Designing an antibody Fv against a polyhydroxyalkanoic acid system family protein

An exposed set of beta strands is an awkward surface to bind when acidic and basic side chains lie close together, since a charge that complements one neighbor may repel the next. The site on this target, a polyhydroxyalkanoic acid system family protein from Hyphomicrobiales, posed that problem, and also included an acidic loop and a stretch of uncharged residues.

The target sequence was: MTDANPALIVLIPHNLGKAEANRRIRSGLERVKDSFAGKLSVIDEAWTEDRLEFRVAILGQAASGAIDIAEDNVRLAVQLPRLLMMLASKARALVERQGRIMLEKK

The starting antibody Fv was: VH: EVQLVESGGGLVQPGRSLKLSCLASGSPIDKYRVKWIRQAPGKGLEWVASIEAFIDEIYYADTVKGRFTISRDNARNTLYLQMTSLRSEDTALYYCAAEGLRRYGELKDFWGPGTVVTVSS VL: EIVLTQSPTTMAASPGEKVTLNCLASSSVNYMTWYQQKSGASPKLWIYGTSNLASGVPNRFSGSGSGTSYSLAISSMEAEDVATYYCLHYNNGKSYTFGAGTKLELK

Backbone model:
Amino acid sequence: MTDANPALIVLIPHNLGKAEANRRIRSGLERVKDSFAGKLSVIDEAWTEDRLEFRVAILGQAASGAIDIAEDNVRLAVQLPRLLMMLASKARALVERQGRIMLEKK
Amino acid sequence: EVQLVESGGGLVQPGRSLKLSCLASGSPIDKYRVKWIRQAPGKGLEWVASIEAFIDEIYYADTVKGRFTISRDNARNTLYLQMTSLRSEDTALYYCAAEGLRRYGELKDFWGPGTVVTVSS
Amino acid sequence: EIVLTQSPTTMAASPGEKVTLNCLASSSVNYMTWYQQKSGASPKLWIYGTSNLASGVPNRFSGSGSGTSYSLAISSMEAEDVATYYCLHYNNGKSYTFGAGTKLELK
């Protein structure tokens, strides 16, 4: 049986390698939590090697997802509740922008 | 801590179907990364299928893809493996396993005793 | 597709001996997991993230390695260490690949 809403998948390429991408994603996610405090809160999160699994509240609605860090990309999957599905394209754009900022070479 | 008990194994003919269950107790099963792992007689361990924690990402070994379906019923605290088009190569002891997330302080996994599936004419 | 080759297939050790079990990956990986399985019992997570001991694992066990070459070591063999040891590669949920196992016996 197909569960709930299909996941929103975002794939962000990089050429940093896993270790540096992991470091940047970890610190970038802390900044995102701070910047979106009040609208985004973390219910649960856990890292296993280069995979983060999480459950968050977005505008009072629960969403679950995972971030996979690979040698040349970072993949985000998020299952949005039905009430937030109408914002999926804007959510994709925001995630792509924030991910590029985190993984951009300086 | 979670306890797991598998059931539903048995002797079946090739081409038939069988559904395995894994009843969890002591903790909600959706807190865990859950897996079916099998062991043919006298052989090593082989991963069959898994459901990752929180998000419903399901993966299958190539050897069972298209024939087996893993599912989880959180209300019944039960993991399932629906097996179809069974072959003699599927004969094994089938384990249900749950891996705790390190955030909760659990640094070990939990396995059931397994249920035997024998596919033979 | 990652293939894990464990060696030796079988090994015997006397009490007090140092034991080293090897796991060779067909291409470079960043982490290795190890399971212990005693005869007639379910497997147990033993070592995760290459070098971290799971809960309840004695400190005489250690894990190490990088790239394609990984090992599990026992600094001083004890009778309770008799088991089959499997290495496993976790690919972010997409696959769980086991080696064929090394059977460790008491000499």
């Amino acid at each position: 049986m197909t569960d709930a809403n299909p996941a929103l998948i975002v794939l962000i390429p990089h050429n940093l390698g896993k270790a540096e991408a992991n470091r940047r994603i970890r610190s970038g996610l802390e900044r995102v939590k701070d910047s979106f405090a009040g609208k985004l809160s973390v219910i649960d999160e856990a890292w296993t090697e280069d995979r983060l699994e999480f459950r968050v509240a977005i505008l009072g609605q629960a969403a679950s997802g995972a971030i996979d860090i690979a040698e040349d990309n970072v993949r985000l999957a998020v299952q949005l509740p039905r009430l937030l599905m109408m914002l999926a394209s804007k959510a994709r754009a925001l995630v792509e922008r924030q991910g590029r900022i985190m993984l951009e070479k300086k | 801590e979670v306890q797991l008990v598998e059931s539903g194994g048995g002797l079946v003919q090739p081409g038939r179907s069988l559904k395995l269950s894994c009843l969890a107790s002591g903790s909600p099963i959706d807190k865990y990364r859950v897996k079916w792992i099998r062991q043919a007689p006298g052989k090593g361990l082989e991963w069959v299928a898994s459901i990752e924690a929180f998000i419903d990402e399901i993966y299958y070994a190539d050897t069972v893809k298209g024939r087996f379906t893993i599912s989880r019923d959180n209300a019944r605290n039960t993991l399932y493996l629906q097996m179809t088009s069974l072959r003699s190569e599927d004969t094994a002891l089938y384990y249900c396993a749950a891996e705790g997330l390190r955030r909760y302080g659990e640094l070990k996994d939990f396995w059931g005793p397994g249920t035997v599936v024998t596919v033979s004419s | 597709e990652i293939v894990l080759t464990q060696s030796p297939t079988t090994m015997a050790a006397s009490p007090g001996e140092k034991v080293t079990l090897n796991c060779l990956a067909s291409s470079s990986v960043n982490y290795m997991t190890w399971y212990q399985q005693k005869s007639g019992a379910s497997p147990k997570l033993w070592i995760y993230g290459t070098s971290n001991l799971a809960s309840g694992v004695p400190n005489r066990f250690s894990g190490s390695g990088s790239g394609t070459s990984y090992s599990l070591a026992i600094s001083s063999m004890e009778a309770e260490d008799v088991a089959t040891y499997y290495c496993l590669h976790y690919n972010n949920g997409k696959s769980y690949t086991f080696g064929a196992g090394t059977k460790l016996e008491l000499k």

All structures and binding outcomes here were computed by a predictive model, not measured. Numbering is sequential along each chain and follows no antibody scheme.

In the starting model, heavy-chain Phe54 and Ile55 lay against the target's strands. Heavy-chain Arg33 paired with target Glu53, and heavy-chain Glu57 with target Arg51 and Arg75, while the light chain met the target loop from Thr48 to Asp50. Each variant was made from and compared with the working design, meaning the best one so far.

Changing heavy-chain Ile55 to Tyr was predicted to weaken binding greatly. The isoleucine, in CDR-H2, had rested on target Gly65, Ala77, Val78 and Gln79. With tyrosine the antibody could not be placed reliably, so there were no new contacts to read. The large ring may have needed more room than this patch offered.

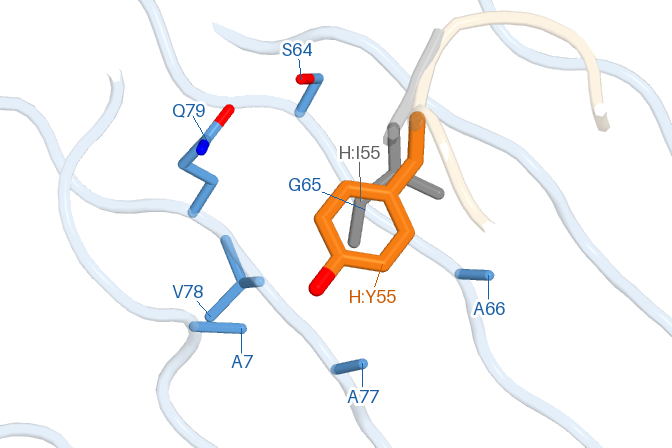
Heavy-chain Ile55 to Tyr is shown with the old side chain gray, the new one orange and target residues, including Gly65, Ala77 and Gln79, blue. Only one of the repeated predictions is pictured each time, with dashes for its possible hydrogen bonds; the text counts only contacts that most of the models share.

Heavy-chain Asp56 to Gly was predicted to improve binding and entered the working design. The aspartate had only grazed target Gln79, and glycine made no lasting contact. Neighboring heavy-chain Ile55 now reached target Ser64, although heavy-chain Arg103 lost its salt bridge to target Asp44. Glycine's backbone freedom may have let CDR-H2 settle better.

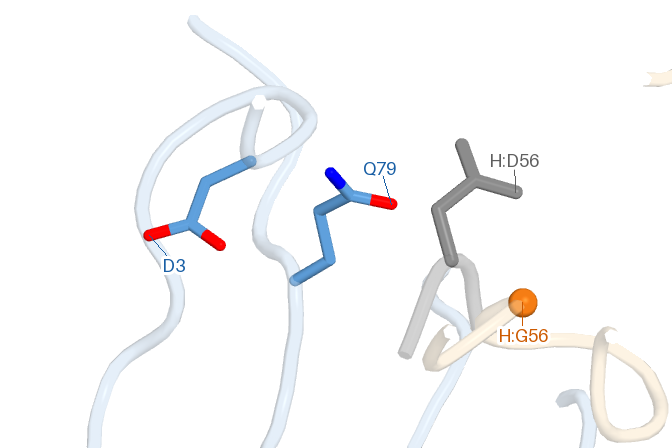
Heavy-chain Asp56 to Gly is shown with target Asp3 and Gln79.

In CDR-L1, light-chain Thr33 to His was predicted to impair binding. Threonine had scarcely met target Glu49, whereas histidine lay against it and formed a hydrogen bond. Meanwhile, the backbone hydrogen bond between light-chain Asn92 and target Arg51 disappeared, suggesting that the larger side chain gained its contact by disturbing the fit nearby.

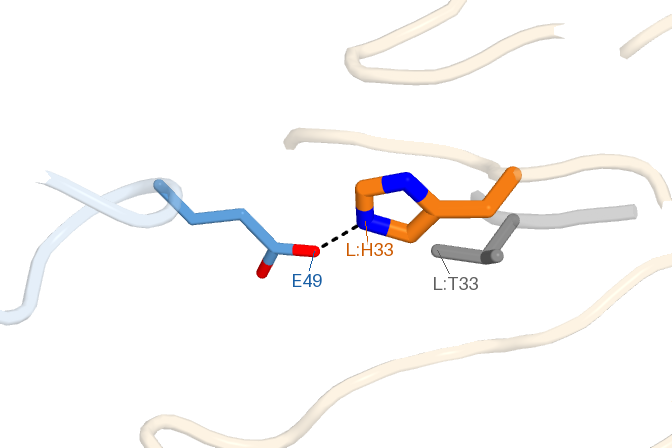
Light-chain Thr33 to His is shown with target Glu49.

A variant combining light-chain Asn30 to Thr and Asn92 to Val was predicted to weaken binding. Position 30 stayed at the fringe, near target Lys18 and Asp50. In CDR-L3, valine still touched target Arg51, but the backbone hydrogen bond was gone. A new salt bridge from heavy-chain Glu52 to that arginine apparently did not compensate, and neither change could be blamed alone.

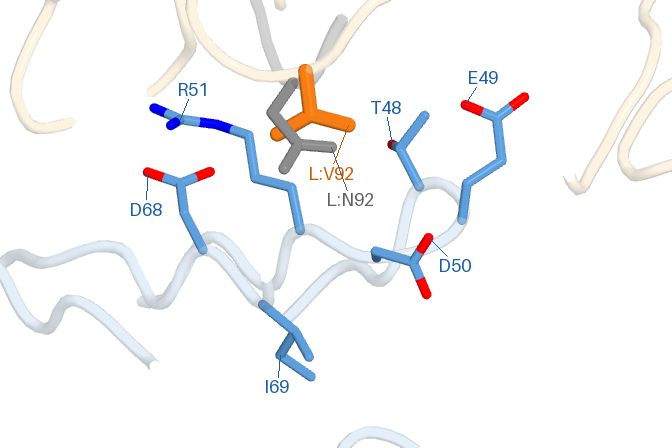
Light-chain Asn92 to Val appears beside target Asp50, Arg51 and Asp68.

Heavy-chain Ile55 to Thr was predicted to impair binding. Threonine touched target Gly65 and Ala66, giving up Ser64, Ala77, Val78 and Gln79, while heavy-chain Glu52 gained a salt bridge to target Arg51. Threonine branches like isoleucine but is shorter and more polar, so it probably covered this uncharged patch less well.

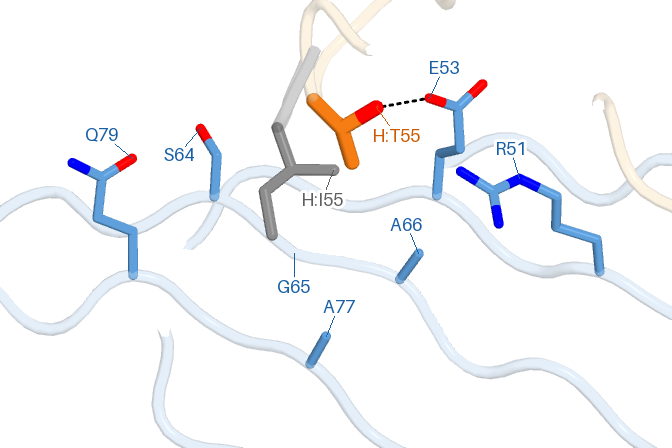
Heavy-chain Ile55 to Thr appears with target Ser64, Gly65, Ala66 and Ala77.

The change of heavy-chain Glu52 to Ser was predicted to strengthen binding and was carried forward. This CDR-H2 glutamate had leaned on target Arg51 while sitting close to the like charge of target Glu53. Serine hydrogen-bonded to the arginine without bringing a charge. Relief of repulsion plausibly outweighed the loss of backbone hydrogen bonds from heavy-chain Ala53 to target Glu53 and from light-chain Asn92 to target Arg51.

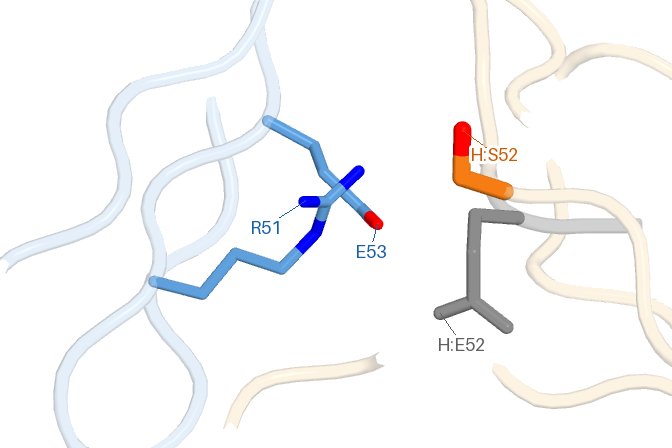
Heavy-chain Glu52 to Ser is shown with target Arg51 and Glu53.

Further along CDR-H2, heavy-chain Glu57 to Gln was predicted to weaken binding. This glutamate also sat near a like charge, target Asp68, but it formed salt bridges with target Arg51 and Arg75. Glutamine offered only a hydrogen bond to Arg51. Here the attraction seemed to be worth more than the repulsion cost.

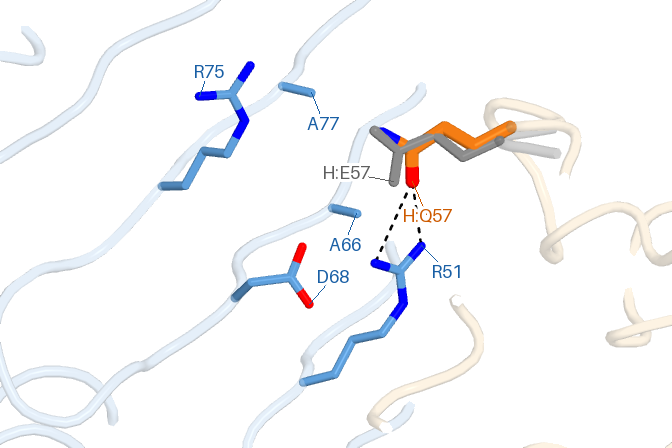
Heavy-chain Glu57 to Gln is drawn with target Arg51, Asp68 and Arg75.

Light-chain Tyr90 to Val left predicted binding about the same and was not adopted. The CDR-L3 tyrosine had lain against target Thr48 and Glu49, whereas valine made no persistent contact. Light-chain Tyr31 also lost its hydrogen bond to target Asp50. These contacts with the target loop apparently contributed little on balance.

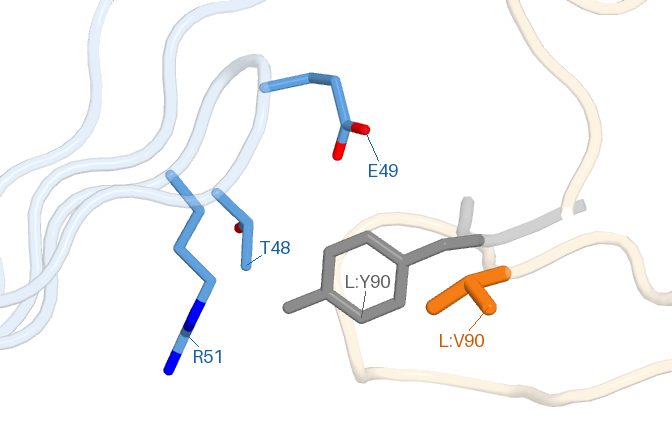
Light-chain Tyr90 to Val is drawn with target Thr48, Glu49 and Arg51.

Changing heavy-chain Glu57 to Arg was predicted to impair binding severely. No dependable arrangement of the complex emerged, so the explanation rested on the old contacts. A positive side chain in place of the partner of target Arg51 and Arg75 would probably turn attraction into repulsion, which fitted the milder penalty for neutral glutamine.

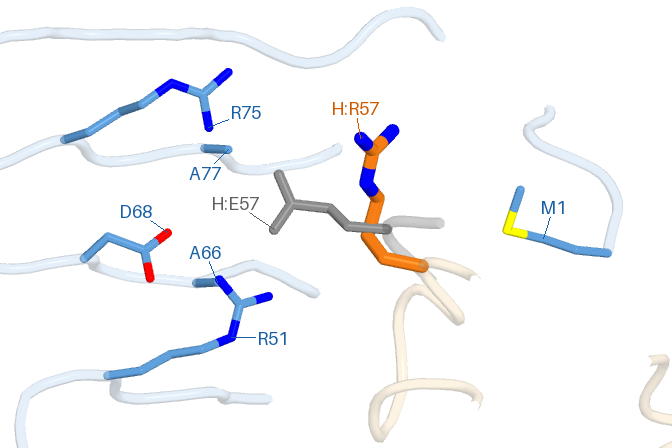
Heavy-chain Glu57 to Arg appears with target Arg51, Asp68 and Arg75.

In CDR-H1, heavy-chain Arg33 to Trp was predicted to weaken binding sharply. Arginine had formed a salt bridge with target Glu53 and a hydrogen bond with target Thr48. Tryptophan pressed against target Arg51 and Glu53 but replaced neither bond. Heavy-chain Ile55 also lost contact with target Ala77 and Val78, suggesting that the bulky ring disturbed the neighboring loop.

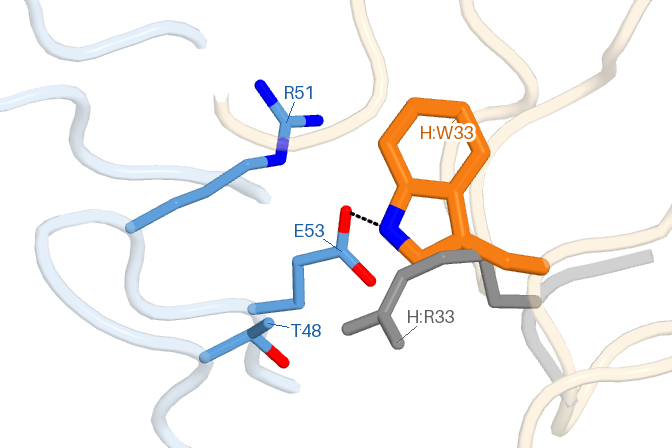
Heavy-chain Arg33 to Trp is shown with target Thr48, Arg51 and Glu53.

With light-chain Tyr31 changed to Asp, predicted binding was essentially unchanged, and the working design kept tyrosine. That CDR-L1 ring had touched target Glu49 and Asp50 and hydrogen-bonded to the latter. Aspartate touched only Glu49, bringing like charges together. New hydrogen bonds may have offset this, linking heavy-chain Tyr59 to target Arg51, and light-chain Asn92 to target Thr48 and the Glu49 backbone.

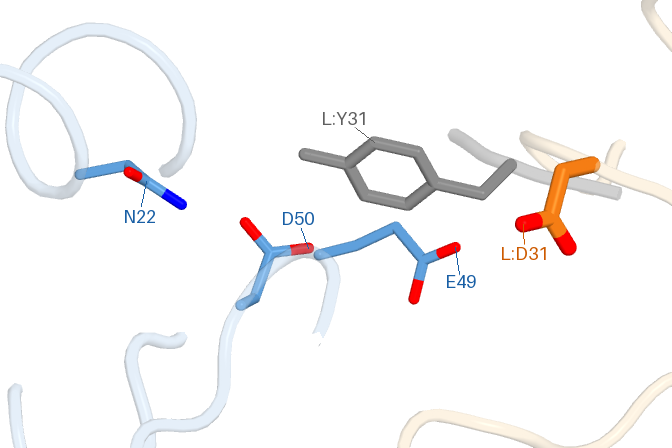
Light-chain Tyr31 to Asp is shown with target Asn22, Glu49 and Asp50.

Heavy-chain Ala53 to His was predicted to impair binding greatly. The CDR-H2 alanine had simply rested on target Glu53. Histidine added side-chain and backbone hydrogen bonds to it, heavy-chain Ser52 bonded to it too, and heavy-chain Lys31 paired with target Asp44. These gains did not explain the result, though crowding or the cost of burying polar groups was possible.

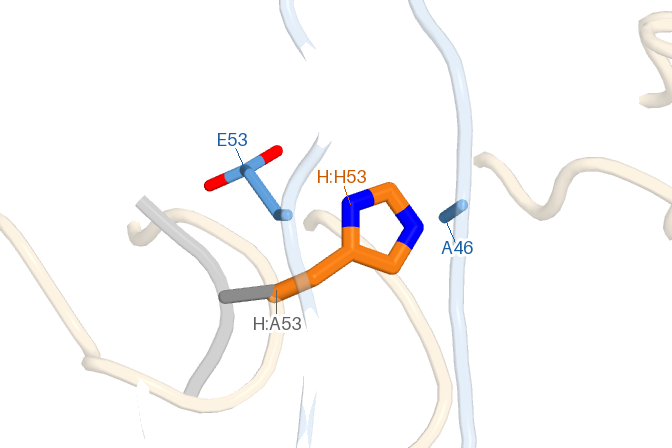
Heavy-chain Ala53 to His appears beside target Ala46 and Glu53.

The variant with light-chain Asn92 changed to Gly was predicted to weaken binding. Asparagine had sat against target Asp50, while glycine only skimmed target Arg51 and Asp68. Light-chain Tyr31 lost its hydrogen bond to Asp50 as well. A looser fit at the target loop may have outweighed new contacts of heavy-chain Arg33 with target Glu53 and light-chain Lys94 with target Asp68.

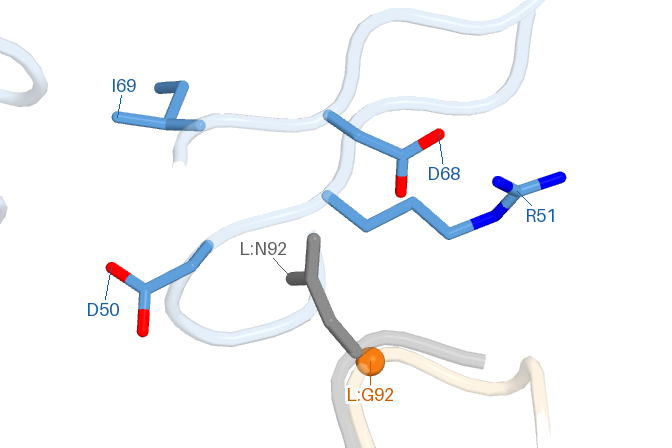
Light-chain Asn92 to Gly is drawn with target Asp50, Arg51 and Asp68.

Together, heavy-chain Leu101 to Ile and light-chain Tyr31 to Phe were predicted to impair binding. The CDR-H3 leucine had rested on target Ala46, which isoleucine merely brushed. Phenylalanine kept target Glu49 but lost Asp50, having no hydroxyl to offer it. Light-chain Tyr90 left target Thr48, while heavy-chain Arg33 and Ala53 gained contacts with target Glu53. The effects of the paired changes could not be separated.

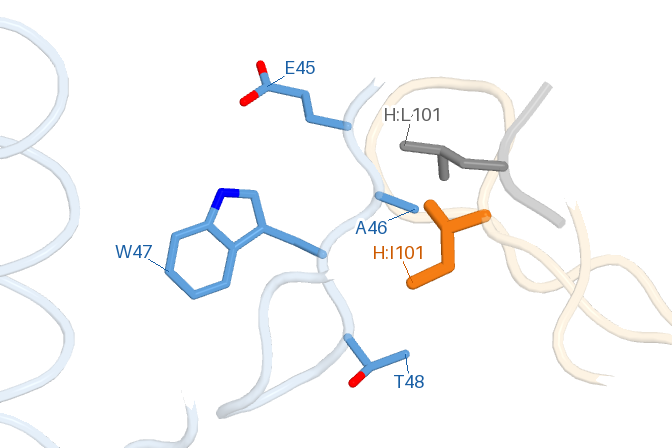
Heavy-chain Leu101 to Ile is drawn with target Ala46, Trp47 and Thr48.

Pairing heavy-chain Ile55 to Val with light-chain Asn30 to Phe was predicted to weaken binding drastically, and the modelled complex was too uncertain to interpret. Isoleucine had spanned the uncharged patch, whereas asparagine had only glancing contact with target Lys18, Asp50 and Glu71. Shortening the former, enlarging the latter, or both could have been responsible.

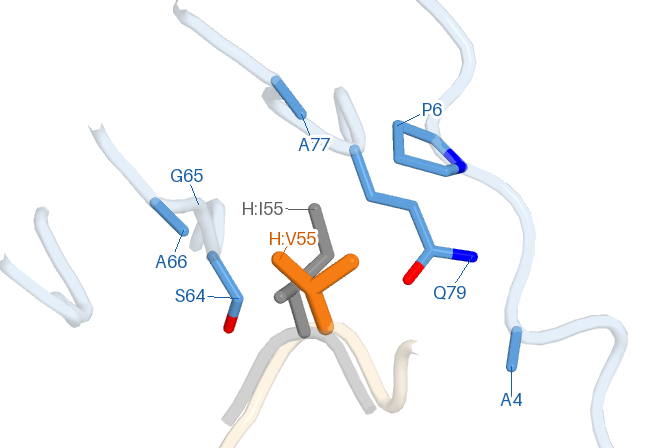
Heavy-chain Ile55 to Val appears with target Ser64, Gly65, Ala77 and Gln79.

Heavy-chain Ile55 to His was predicted to impair binding severely. Histidine stayed on target Ser64 and Gly65 but lost Ala77, Val78 and Gln79 on the adjacent strand. A flat, polar ring seemed a poor substitute for a branched hydrocarbon that could lie across both strands.

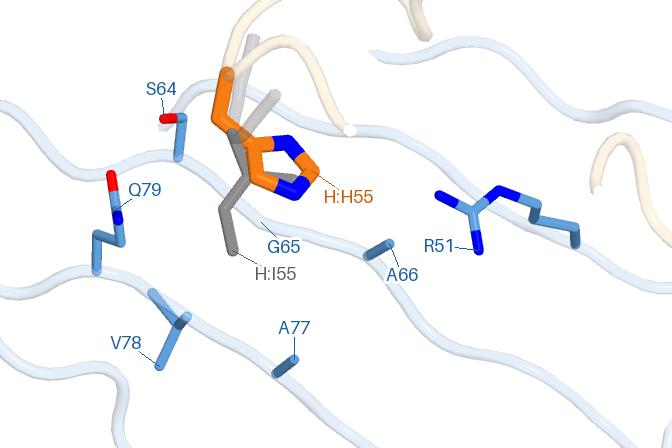
Heavy-chain Ile55 to His is shown with target Ser64, Gly65, Ala77, Val78 and Gln79.

Changing heavy-chain Arg33 to Leu was predicted to weaken binding. Leucine hardly reached target Glu53 and supplied neither the salt bridge to it nor the hydrogen bond to target Thr48. New backbone hydrogen bonds, from heavy-chain Ala53 to target Glu53 and light-chain Asn92 to target Asp50, apparently fell short. Alongside the tryptophan variant, this suggested that arginine's charge and reach mattered.

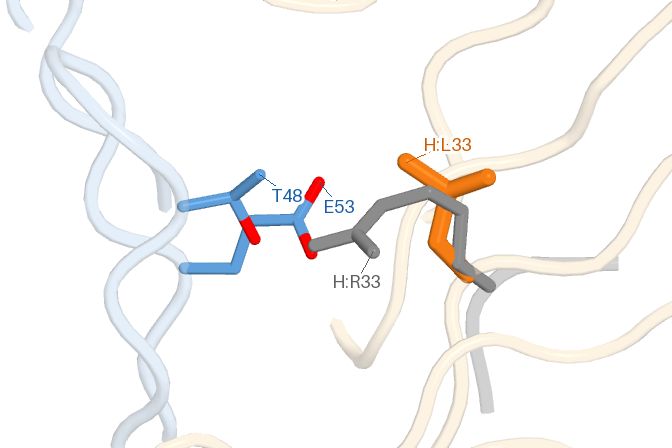
Heavy-chain Arg33 to Leu is shown with target Thr48 and Glu53.

Together, heavy-chain Tyr59 to Phe and light-chain Tyr31 to Ile were predicted to improve binding, and both were kept. Either ring at position 59, in CDR-H2, only grazed target Arg51. Isoleucine retained target Glu49 but gave up Asp50, and light-chain Tyr90 lost Glu49. In return, heavy-chain Arg33 settled against target Glu53, heavy-chain Ala53 regained its backbone hydrogen bond there, and light-chain Asn92 bonded to target Thr48. The benefit may have come from this reseating, but could not be assigned to either change.

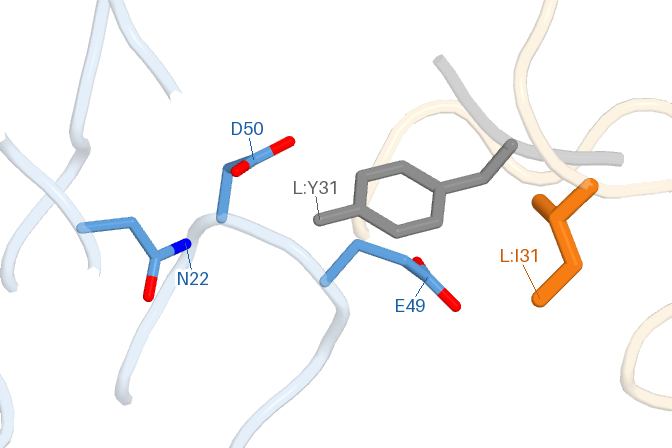
Light-chain Tyr31 to Ile appears with target Asn22, Glu49 and Asp50.

That variant was the best overall, with this sequence: VH: EVQLVESGGGLVQPGRSLKLSCLASGSPIDKYRVKWIRQAPGKGLEWVASISAFIGEIFYADTVKGRFTISRDNARNTLYLQMTSLRSEDTALYYCAAEGLRRYGELKDFWGPGTVVTVSS VL: EIVLTQSPTTMAASPGEKVTLNCLASSSVNIMTWYQQKSGASPKLWIYGTSNLASGVPNRFSGSGSGTSYSLAISSMEAEDVATYYCLHYNNGKSYTFGAGTKLELK

It carried heavy-chain Glu52 to Ser, Asp56 to Gly and Tyr59 to Phe, plus light-chain Tyr31 to Ile. Collectively these were predicted to strengthen binding greatly over the start, although the interface was modelled with only moderate confidence. Its salt bridges also included heavy-chain Asp30 with target Arg55, heavy-chain Arg102 with target Glu49, and light-chain Lys94 with target Asp68.

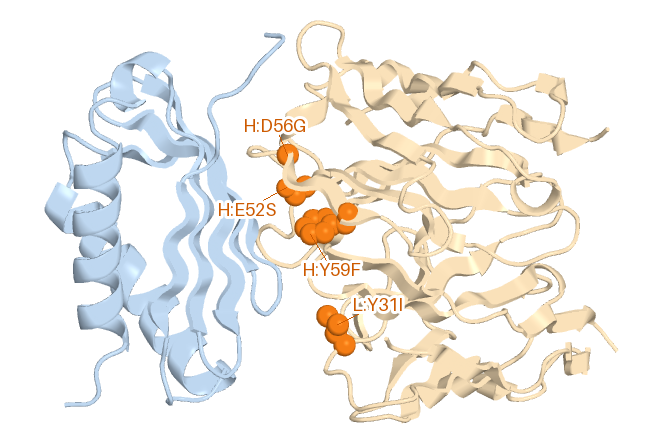
The whole final complex is shown with the target pale blue, the binder pale orange and the side chains that differ from the start as orange spheres.

Against this target, the predictions favored a nonpolar anchor with carefully placed charges beside it. The anchor was isoleucine at heavy-chain position 55, spanning the strands around target Gly65 and Ala77. The charges were arginine at heavy-chain 33, facing target Glu53, and glutamate at heavy-chain 57, facing target Arg51 and Arg75. Around them, small neutral residues were preferred: serine at heavy-chain 52, alanine at 53 and glycine at 56. Heavy-chain Phe54 and Leu101 supplied further contact, though neither was tested alone. In the light chain, asparagine was favored at 92, while 31 and 90 were more tolerant.

The predictions argued against rings or polar side chains at heavy-chain 55, histidine at 53, an acid at 52, hydrophobic replacements at 33, and removing or reversing the charge at 57. They favored judging each charge by all of its neighbors, and each new hydrogen bond by what it might cost the surrounding fit.